# Side-chain changes in a minibinder against a protein arginine phosphatase

An arginine in the phosphate-binding motif marks the site considered here on the low molecular weight protein arginine phosphatase from Bacillota. The binder is a helical protein of 91 residues. All structures and outcomes are computed, and none has been confirmed by experiment.

Target sequence: MNVLFVCTGNTCRSPMAEGILKNKSKRLSKNIEVKSRGIFAIDNDLPSKNALLAMKGIADISKHRAKKISADDLAWADLVLVMTKAQKNQLLIDYPMFSNKIKLLSEVSTGREKDIKDPFGESLSGYKRTMEELEYHIDRFIEKLEEERE

Starting binder: MRERESLQKIAREILREFRKELARAKRNGASPEEVLEIVERYVREVRRELDPEEARFLKRMLKFYLIEAIFSDDDPEFNEIQQKLEAFVNQ

Predicted starting complex, target first:
């Protein structure tokens, strides 16, 4: 199963989500491949400092380099998970042919559409709250994948 | 190659400063007019510092970060600012 996380810059939310799911998927019977991209990423940008710090003890994302989303990435993905409704809408405009696989992370997690907001400009504690929110939703997503095994 | 790297560095700096200014504006409860003035200033800087292709890309980024930082898609103030930004960007 190929999962693509998407945010705007690919320096915070989506690389944190990628790291979380990669780490947790090691204990799953399903083979899950994970990537992350940004709608408006500047290629090769480093993860934000506070994202690196928030991920200490969770997963090492220091080697992550930002990459702008492409049609090839969307073709590779079985499921595309975005952080906000604005990101979903922008992808639907830019790539309408892939609309059926583009979902909000919160939607697949809890059935409710709730944005996971950009922590830019916040303290380390703000980035940690965003990381914890991502982890919560990813745990719910994993639970749904494990229910489908049967 | 060298020139593309310099343009990327400039674009990165413009974006960083824009996002910082939007974060301050949000904390301070800035009016739609104040937000538009910020956007206009940065769009002029983008036009001045970058070639047309890079400028178009960065303007789309500025618009999108404005949406995520200040307004949702359903906000009436967002629609007005978005229309003004699109008109200004197309000049």
């Amino acid at each position: 199963m190929n999962v693509l996380f998407v945010c705007t810059g690919n320096t915070c939310r989506s690389p944190m989500a990628e790291g979380i799911l990669k780490n947790k998927s090691k204990r799953l019977s399903k083979n899950i491949e994970v990537k992350s991209r940004g709608i408006f990423a500047i290629d090769n940008d480093l993860p934000s400092k506070n994202a690196l710090l928030a991920m200490k003890g969770i997963a090492d994302i220091s080697k992550h380099r930002a990459k702008k989303i492409s049609a090839d990435d969307l073709a590779w993905a079985d499921l595309v998970l975005v952080m906000t409704k604005a990101q979903k809408n922008q992808l639907l405009i830019d790539y309408p042919m892939f609309s059926n696989k583009i979902k909000l992370l919160s939607e697949v997690s809890t059935g409710r559409e709730k944005d996971i907001k950009d922590p830019f400009g916040e303290s380390l504690s703000g980035y940690k709250r965003t990381m914890e929110e991502l982890e919560y939703h990813i745990d719910r997503f994993i639970e749904k994948l494990e229910e489908e095994r049967e | 190659m060298r020139e593309r790297e310099s343009l990327q560095k400039i674009a990165r700096e413009i974006l960083r400063e824009f996002r910082k200014e939007l974060a301050r504006a949000k904390r301070n409860g800035a009016s739609p007019e104040e937000v538009l003035e910020i956007v206009e200033r940065y769009v002029r800087e983008v036009r001045r510092e970058l070639d047309p292709e890079e400028a178009r890309f960065l303007k789309r980024m500025l618009k999108f970060y404005l949406i995520e930082a200040i307004f949702s898609d359903d906000d009436p103030e967002f629609n007005e600012i978005q229309q003004k930004l699109e008109a200004f960007v197309n000049q």

Binder helix 1 initially meets target Ile42, Asp45, Asp118 and Phe120, while helix 3 covers the surface around target Thr8, Arg13 and Phe40. Each step mutates the template, meaning the best binder so far, and is judged against it.

## Step 1: R16E+F64Y

Checked in silico, R16E+F64Y looks like a downgrade. In the template, binder Arg16 grazes target Phe120, and binder Phe64 sits among target Thr8, Phe40, Ala86, Gln87 and Gln90. The variant cannot be placed reliably, so the cost could come from either the charge reversal or the added hydroxyl. The template is retained.

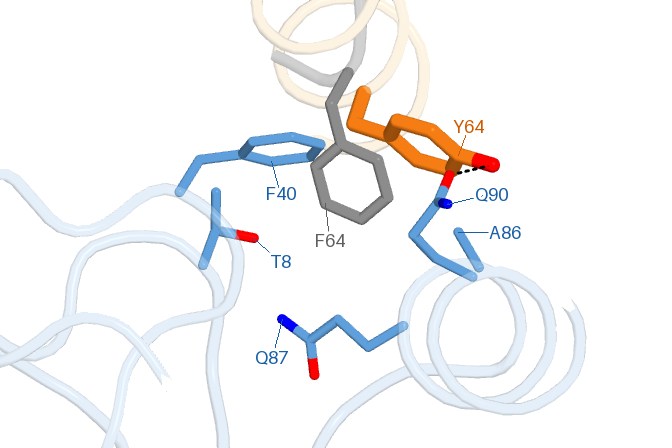
F64Y beside target Thr8, Phe40, Ala86, Gln87 and Gln90, with the old side chain gray, the new one orange and target residues blue. The close-ups each come from a single predicted structure, whose polar contacts are dashed; the discussion ignores those that don't recur across predictions.

## Step 2: L15K+F57M

With L15K+F57M, predicted binding remains about the same. Binder Lys15 forms a salt bridge with target Asp45, where leucine had no steady partner, but Met57 gives up the phenylalanine's faint contacts with target Phe40 and Lys68. Binder Lys20 and Met61 also release target Phe120 and Ile42, respectively. Gains and losses may cancel, and neither mutation is kept.

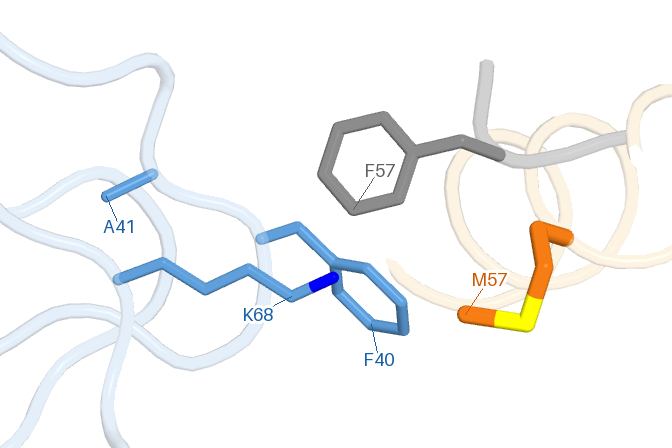
F57M with target Phe40, Ala41 and Lys68.

## Step 3: M61A

Assuming the binder acquires M61A, the complex is expected to be more stable. Methionine on helix 3 lies against target Phe40 and Ile42, whereas alanine reaches only Phe40. The contacts alone do not explain the gain, though a small side chain may let the helix settle more easily against this loop. M61A enters the template.

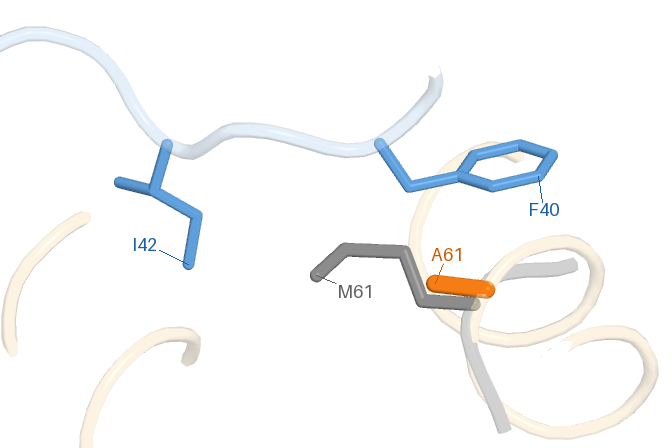
M61A with target Phe40 and Ile42.

## Step 4: L15G+R60K

As modelled, L15G+R60K is a large downgrade and is discarded. Binder Leu15 only brushes target Ile42, while binder Arg60 rests on target Phe40 and pairs with Asp94. No dependable arrangement emerges for the variant. Lysine preserves the charge, so weakening of helix 1 by glycine is a plausible cause, but the two mutations are not separated.

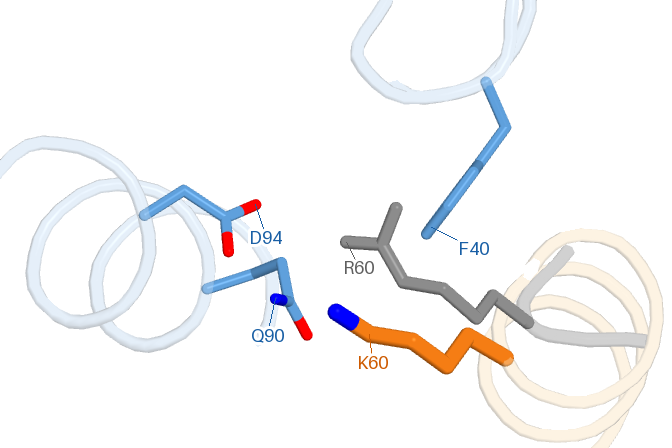
R60K with target Phe40, Gln90 and Asp94.

## Step 5: F57P+A61G

With F57P+A61G, predicted binding deteriorates sharply. Both original residues contact target Phe40, and binder Phe57 also meets target Lys68. The variant has no well-defined position on the target. Proline interrupts helical hydrogen bonding and glycine adds flexibility, so placing them a turn apart probably disrupts helix 3. The template stands.

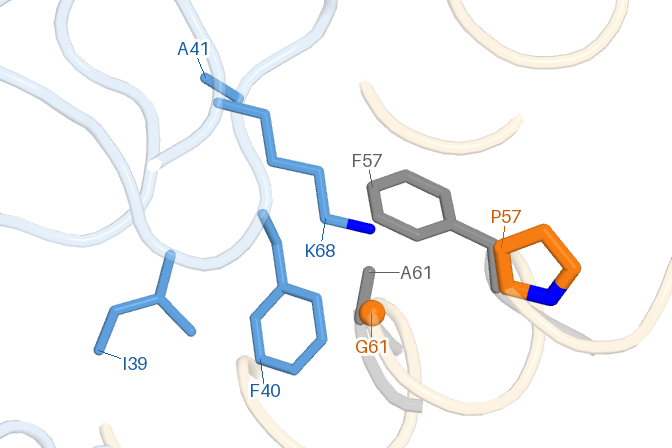
F57P+A61G with target Ile39, Phe40, Ala41 and Lys68.

## Step 6: R12V

If the binder takes on R12V, the complex is predicted to be less stable. Arginine on helix 1 lies along target Ile42 and Asp45, forms a salt bridge with the latter and hydrogen-bonds to the Asp43 backbone. Valine keeps only the Ile42 contact, suggesting that this acidic loop favors a long, positive side chain. Arg12 stays in the binder.

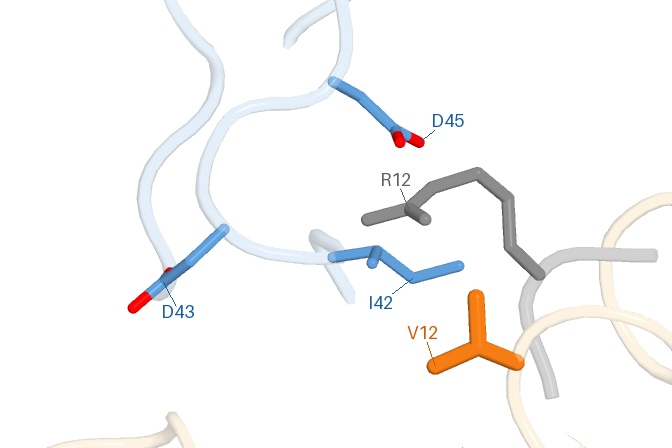
R12V with target Ile42, Asp43 and Asp45.

## Step 7: R19I+E68K

In silico, R19I+E68K looks like a severe setback. Binder Arg19 pairs with target Asp118 and leans on Phe120. Binder Glu68 forms a salt bridge with target Arg13 and hydrogen bonds with Thr8, Thr84 and Gln87. The variant's placement is uncertain, but neither replacement can make the original salt bridge, and lysine would likely be repelled by target Arg13. Both mutations are dropped.

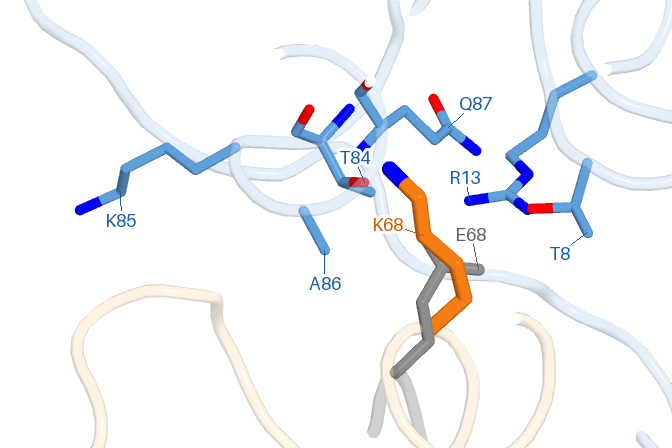
E68K, with the variant laid onto the earlier design's pose, beside target Thr8, Arg13, Thr84 and Gln87.

## Step 8: L15M+R19W

For L15M+R19W, computed binding falls far below that of the template, which is retained. Binder Met15 loses leucine's marginal contact with target Ile42. Binder Trp19 still meets target Phe120 but cannot reproduce arginine's salt bridge to Asp118. The missing charge pair is the likelier cause, although neither mutation is tested alone.

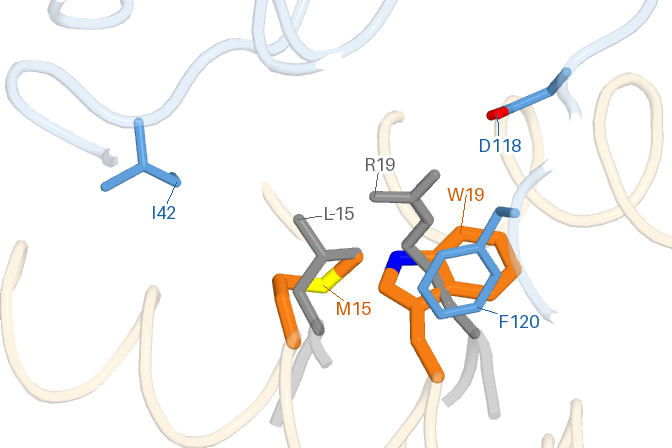
L15M+R19W with target Ile42, Asp118 and Phe120.

## Step 9: A61V+F64I

Should the binder acquire A61V+F64I, the complex is expected to be much less stable. Binder Val61 still touches target Phe40, but Ile64 keeps only target Thr8 and Gln90, losing Phe40, Ala86 and Gln87. Binder Glu68 gains packing against target Thr84. Two β-branched residues, bulky near the backbone, may fit this helical face poorly. Neither is kept.

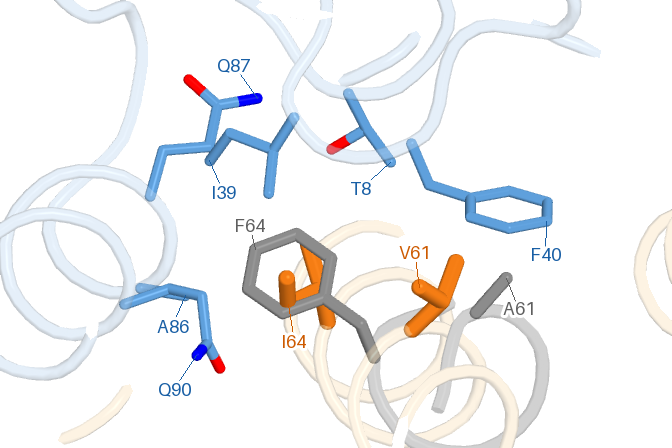
A61V+F64I with target Thr8, Phe40, Ala86, Gln87 and Gln90.

## Step 10: R60G+F64A

Checked computationally, R60G+F64A looks like an upgrade. Binder Gly60 lacks arginine's salt bridge to target Asp94 and only skims Phe40. Binder Ala64 retains target Phe40 alone among the phenylalanine's partners, while a new salt bridge joins binder Asp73 to target Lys117. Removing bulk may let helix 3 seat better, though the credit belongs to the pair. Both mutations join the template.

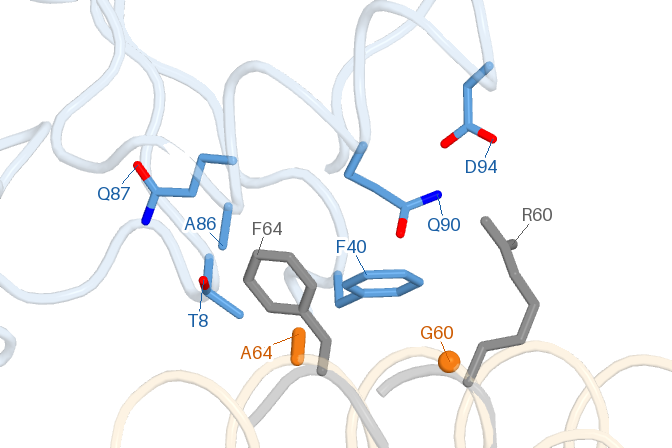
R60G+F64A with target Thr8, Phe40, Ala86, Gln87, Gln90 and Asp94.

## Step 11: R16H+A23H

With R16H+A23H, predicted binding improves. Binder His16 rests against target Phe120, which arginine scarcely reached, and binder His23 meets target Gly121, where alanine had no steady contact. Binder Tyr65 gains a hydrogen bond to the backbone of target Gly9, while the salt bridge to target Lys117 disappears. Together the rings appear to extend helix 1's coverage of the target loop, and both are carried forward.

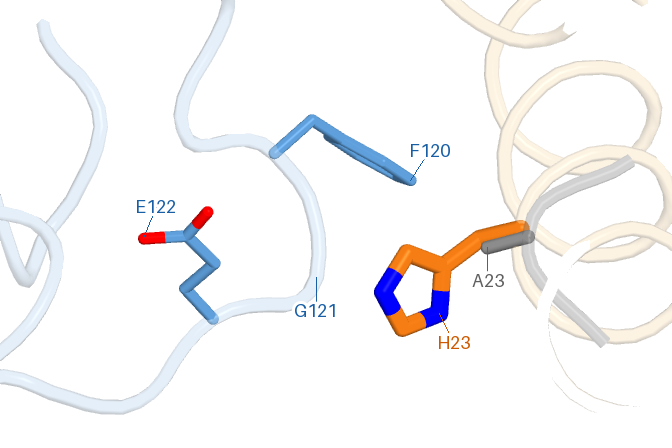
A23H with target Phe120, Gly121 and Glu122.

## Step 12: K20V+E86V

Assuming the binder acquires K20V+E86V, the modelled complex is about as stable as before. Valine at binder position 20 contacts target Phe120 as lysine does, suggesting that this contact needs no charge. Position 86 on helix 4 has no consistent target partner in either form. The template is unchanged.

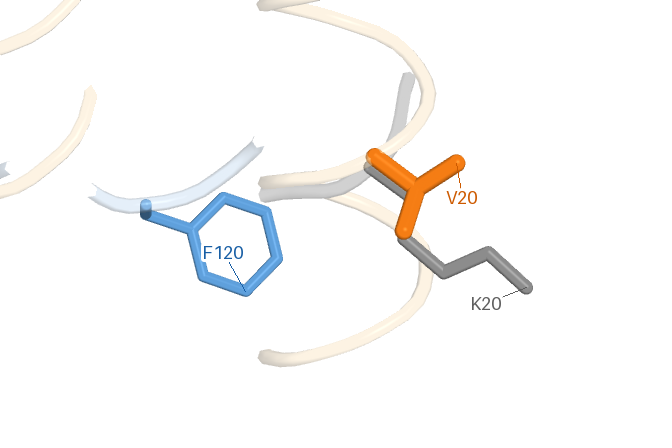
K20V with target Phe120.

## Step 13: V46A+Y65Q

In the prediction, V46A+Y65Q is a major downgrade and is set aside. Binder Tyr65 lies against target Thr8 and hydrogen-bonds to the Gly9 backbone, whereas glutamine merely grazes target Thr8 and Asp118. Binder Asp73 regains its salt bridge to target Lys117. Position 46 on helix 2 makes no steady target contact before or after, so losing tyrosine probably matters more, although Ala46 could affect the binder's fold.

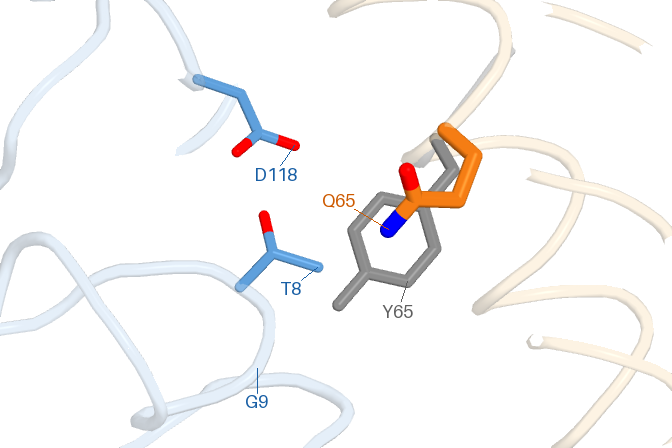
Y65Q with target Thr8, Gly9 and Asp118.

## Step 14: Y65L

For Y65L, predicted binding deteriorates greatly. Leucine holds neither target Thr8 nor Gly9, and contacts shift elsewhere. Binder His23 moves from target Gly121 to Phe120, target Ile42 exchanges binder Arg12 for Phe57, and binder Glu68 gains a hydrogen bond to target Gln87. This single mutation suggests that hydrophobicity cannot replace tyrosine's reach and hydrogen bonding. The template keeps Tyr65.

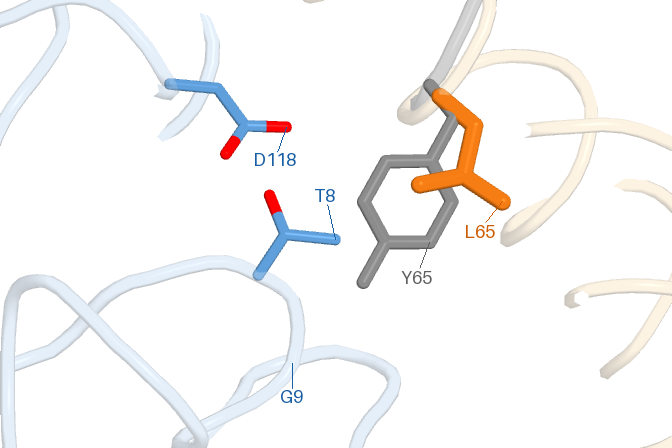
Y65L with target Thr8, Gly9 and Asp118.

## Step 15: R56L

If the binder takes on R56L, the complex is expected to remain about as stable. Neither side chain at this helix 3 position engages the target consistently, which fits the neutral result, although binder His23 adds a contact with target Phe120. The mutation is not adopted.

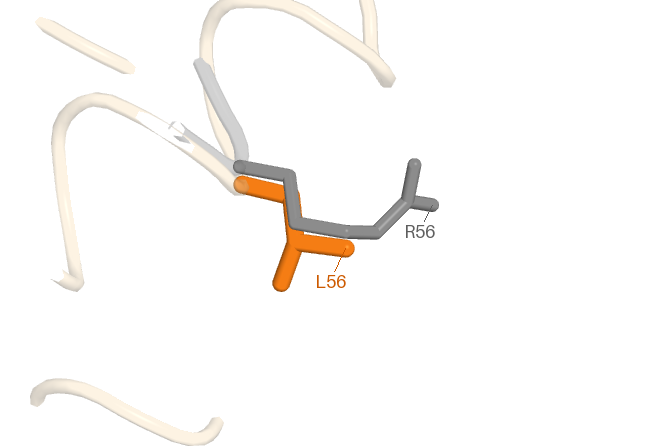
R56L, with no target residue close enough to be drawn.

## The design carrying R16H+A23H+R60G+M61A+F64A

The best design is the template established in step 11. It is predicted to bind far better than the starting binder, and its interface is modelled with confidence.

Final binder: MRERESLQKIAREILHEFRKELHRAKRNGASPEEVLEIVERYVREVRRELDPEEARFLKGALKAYLIEAIFSDDDPEFNEIQQKLEAFVNQ

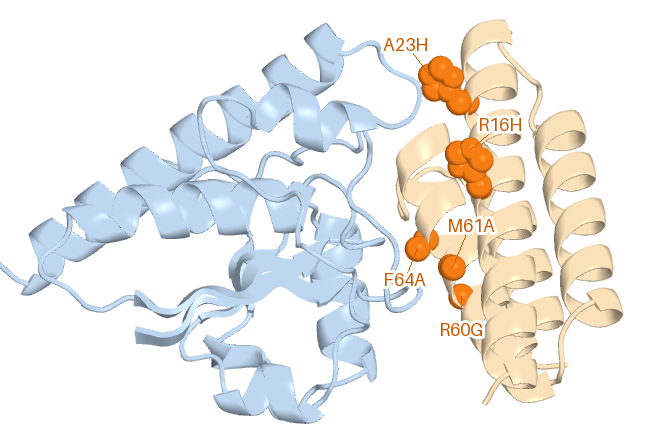
The whole final complex, with the target pale blue, the binder pale orange and side chains that differ from the start as orange spheres.

## What the predictions favor

On binder helix 1, the predictions favor arginines at 12 and 19, each combining a salt bridge with packing: the first at target Asp45 and Ile42, the second at target Asp118 and Phe120. Histidines at 16 and 23, tested only together, cover target Phe120 and Gly121, while position 20 accepts lysine or valine.

On helix 3, they favor small residues facing target Phe40, namely Ala61 and the pairing of Gly60 with Ala64, flanked by binder Phe57. Binder Tyr65 supplies packing at target Thr8 and a hydrogen bond to the Gly9 backbone. Binder Glu68 complements target Arg13 despite lying near the like charge of Asp118.

The predictions disfavor replacing binder Arg12 or Tyr65 with a shorter aliphatic residue. Paired mutations also argue, less directly, against removing the charge at 19, reversing it at 68, placing glycine at 15, combining Pro57 with Gly61, or putting β-branched side chains at 61 and 64.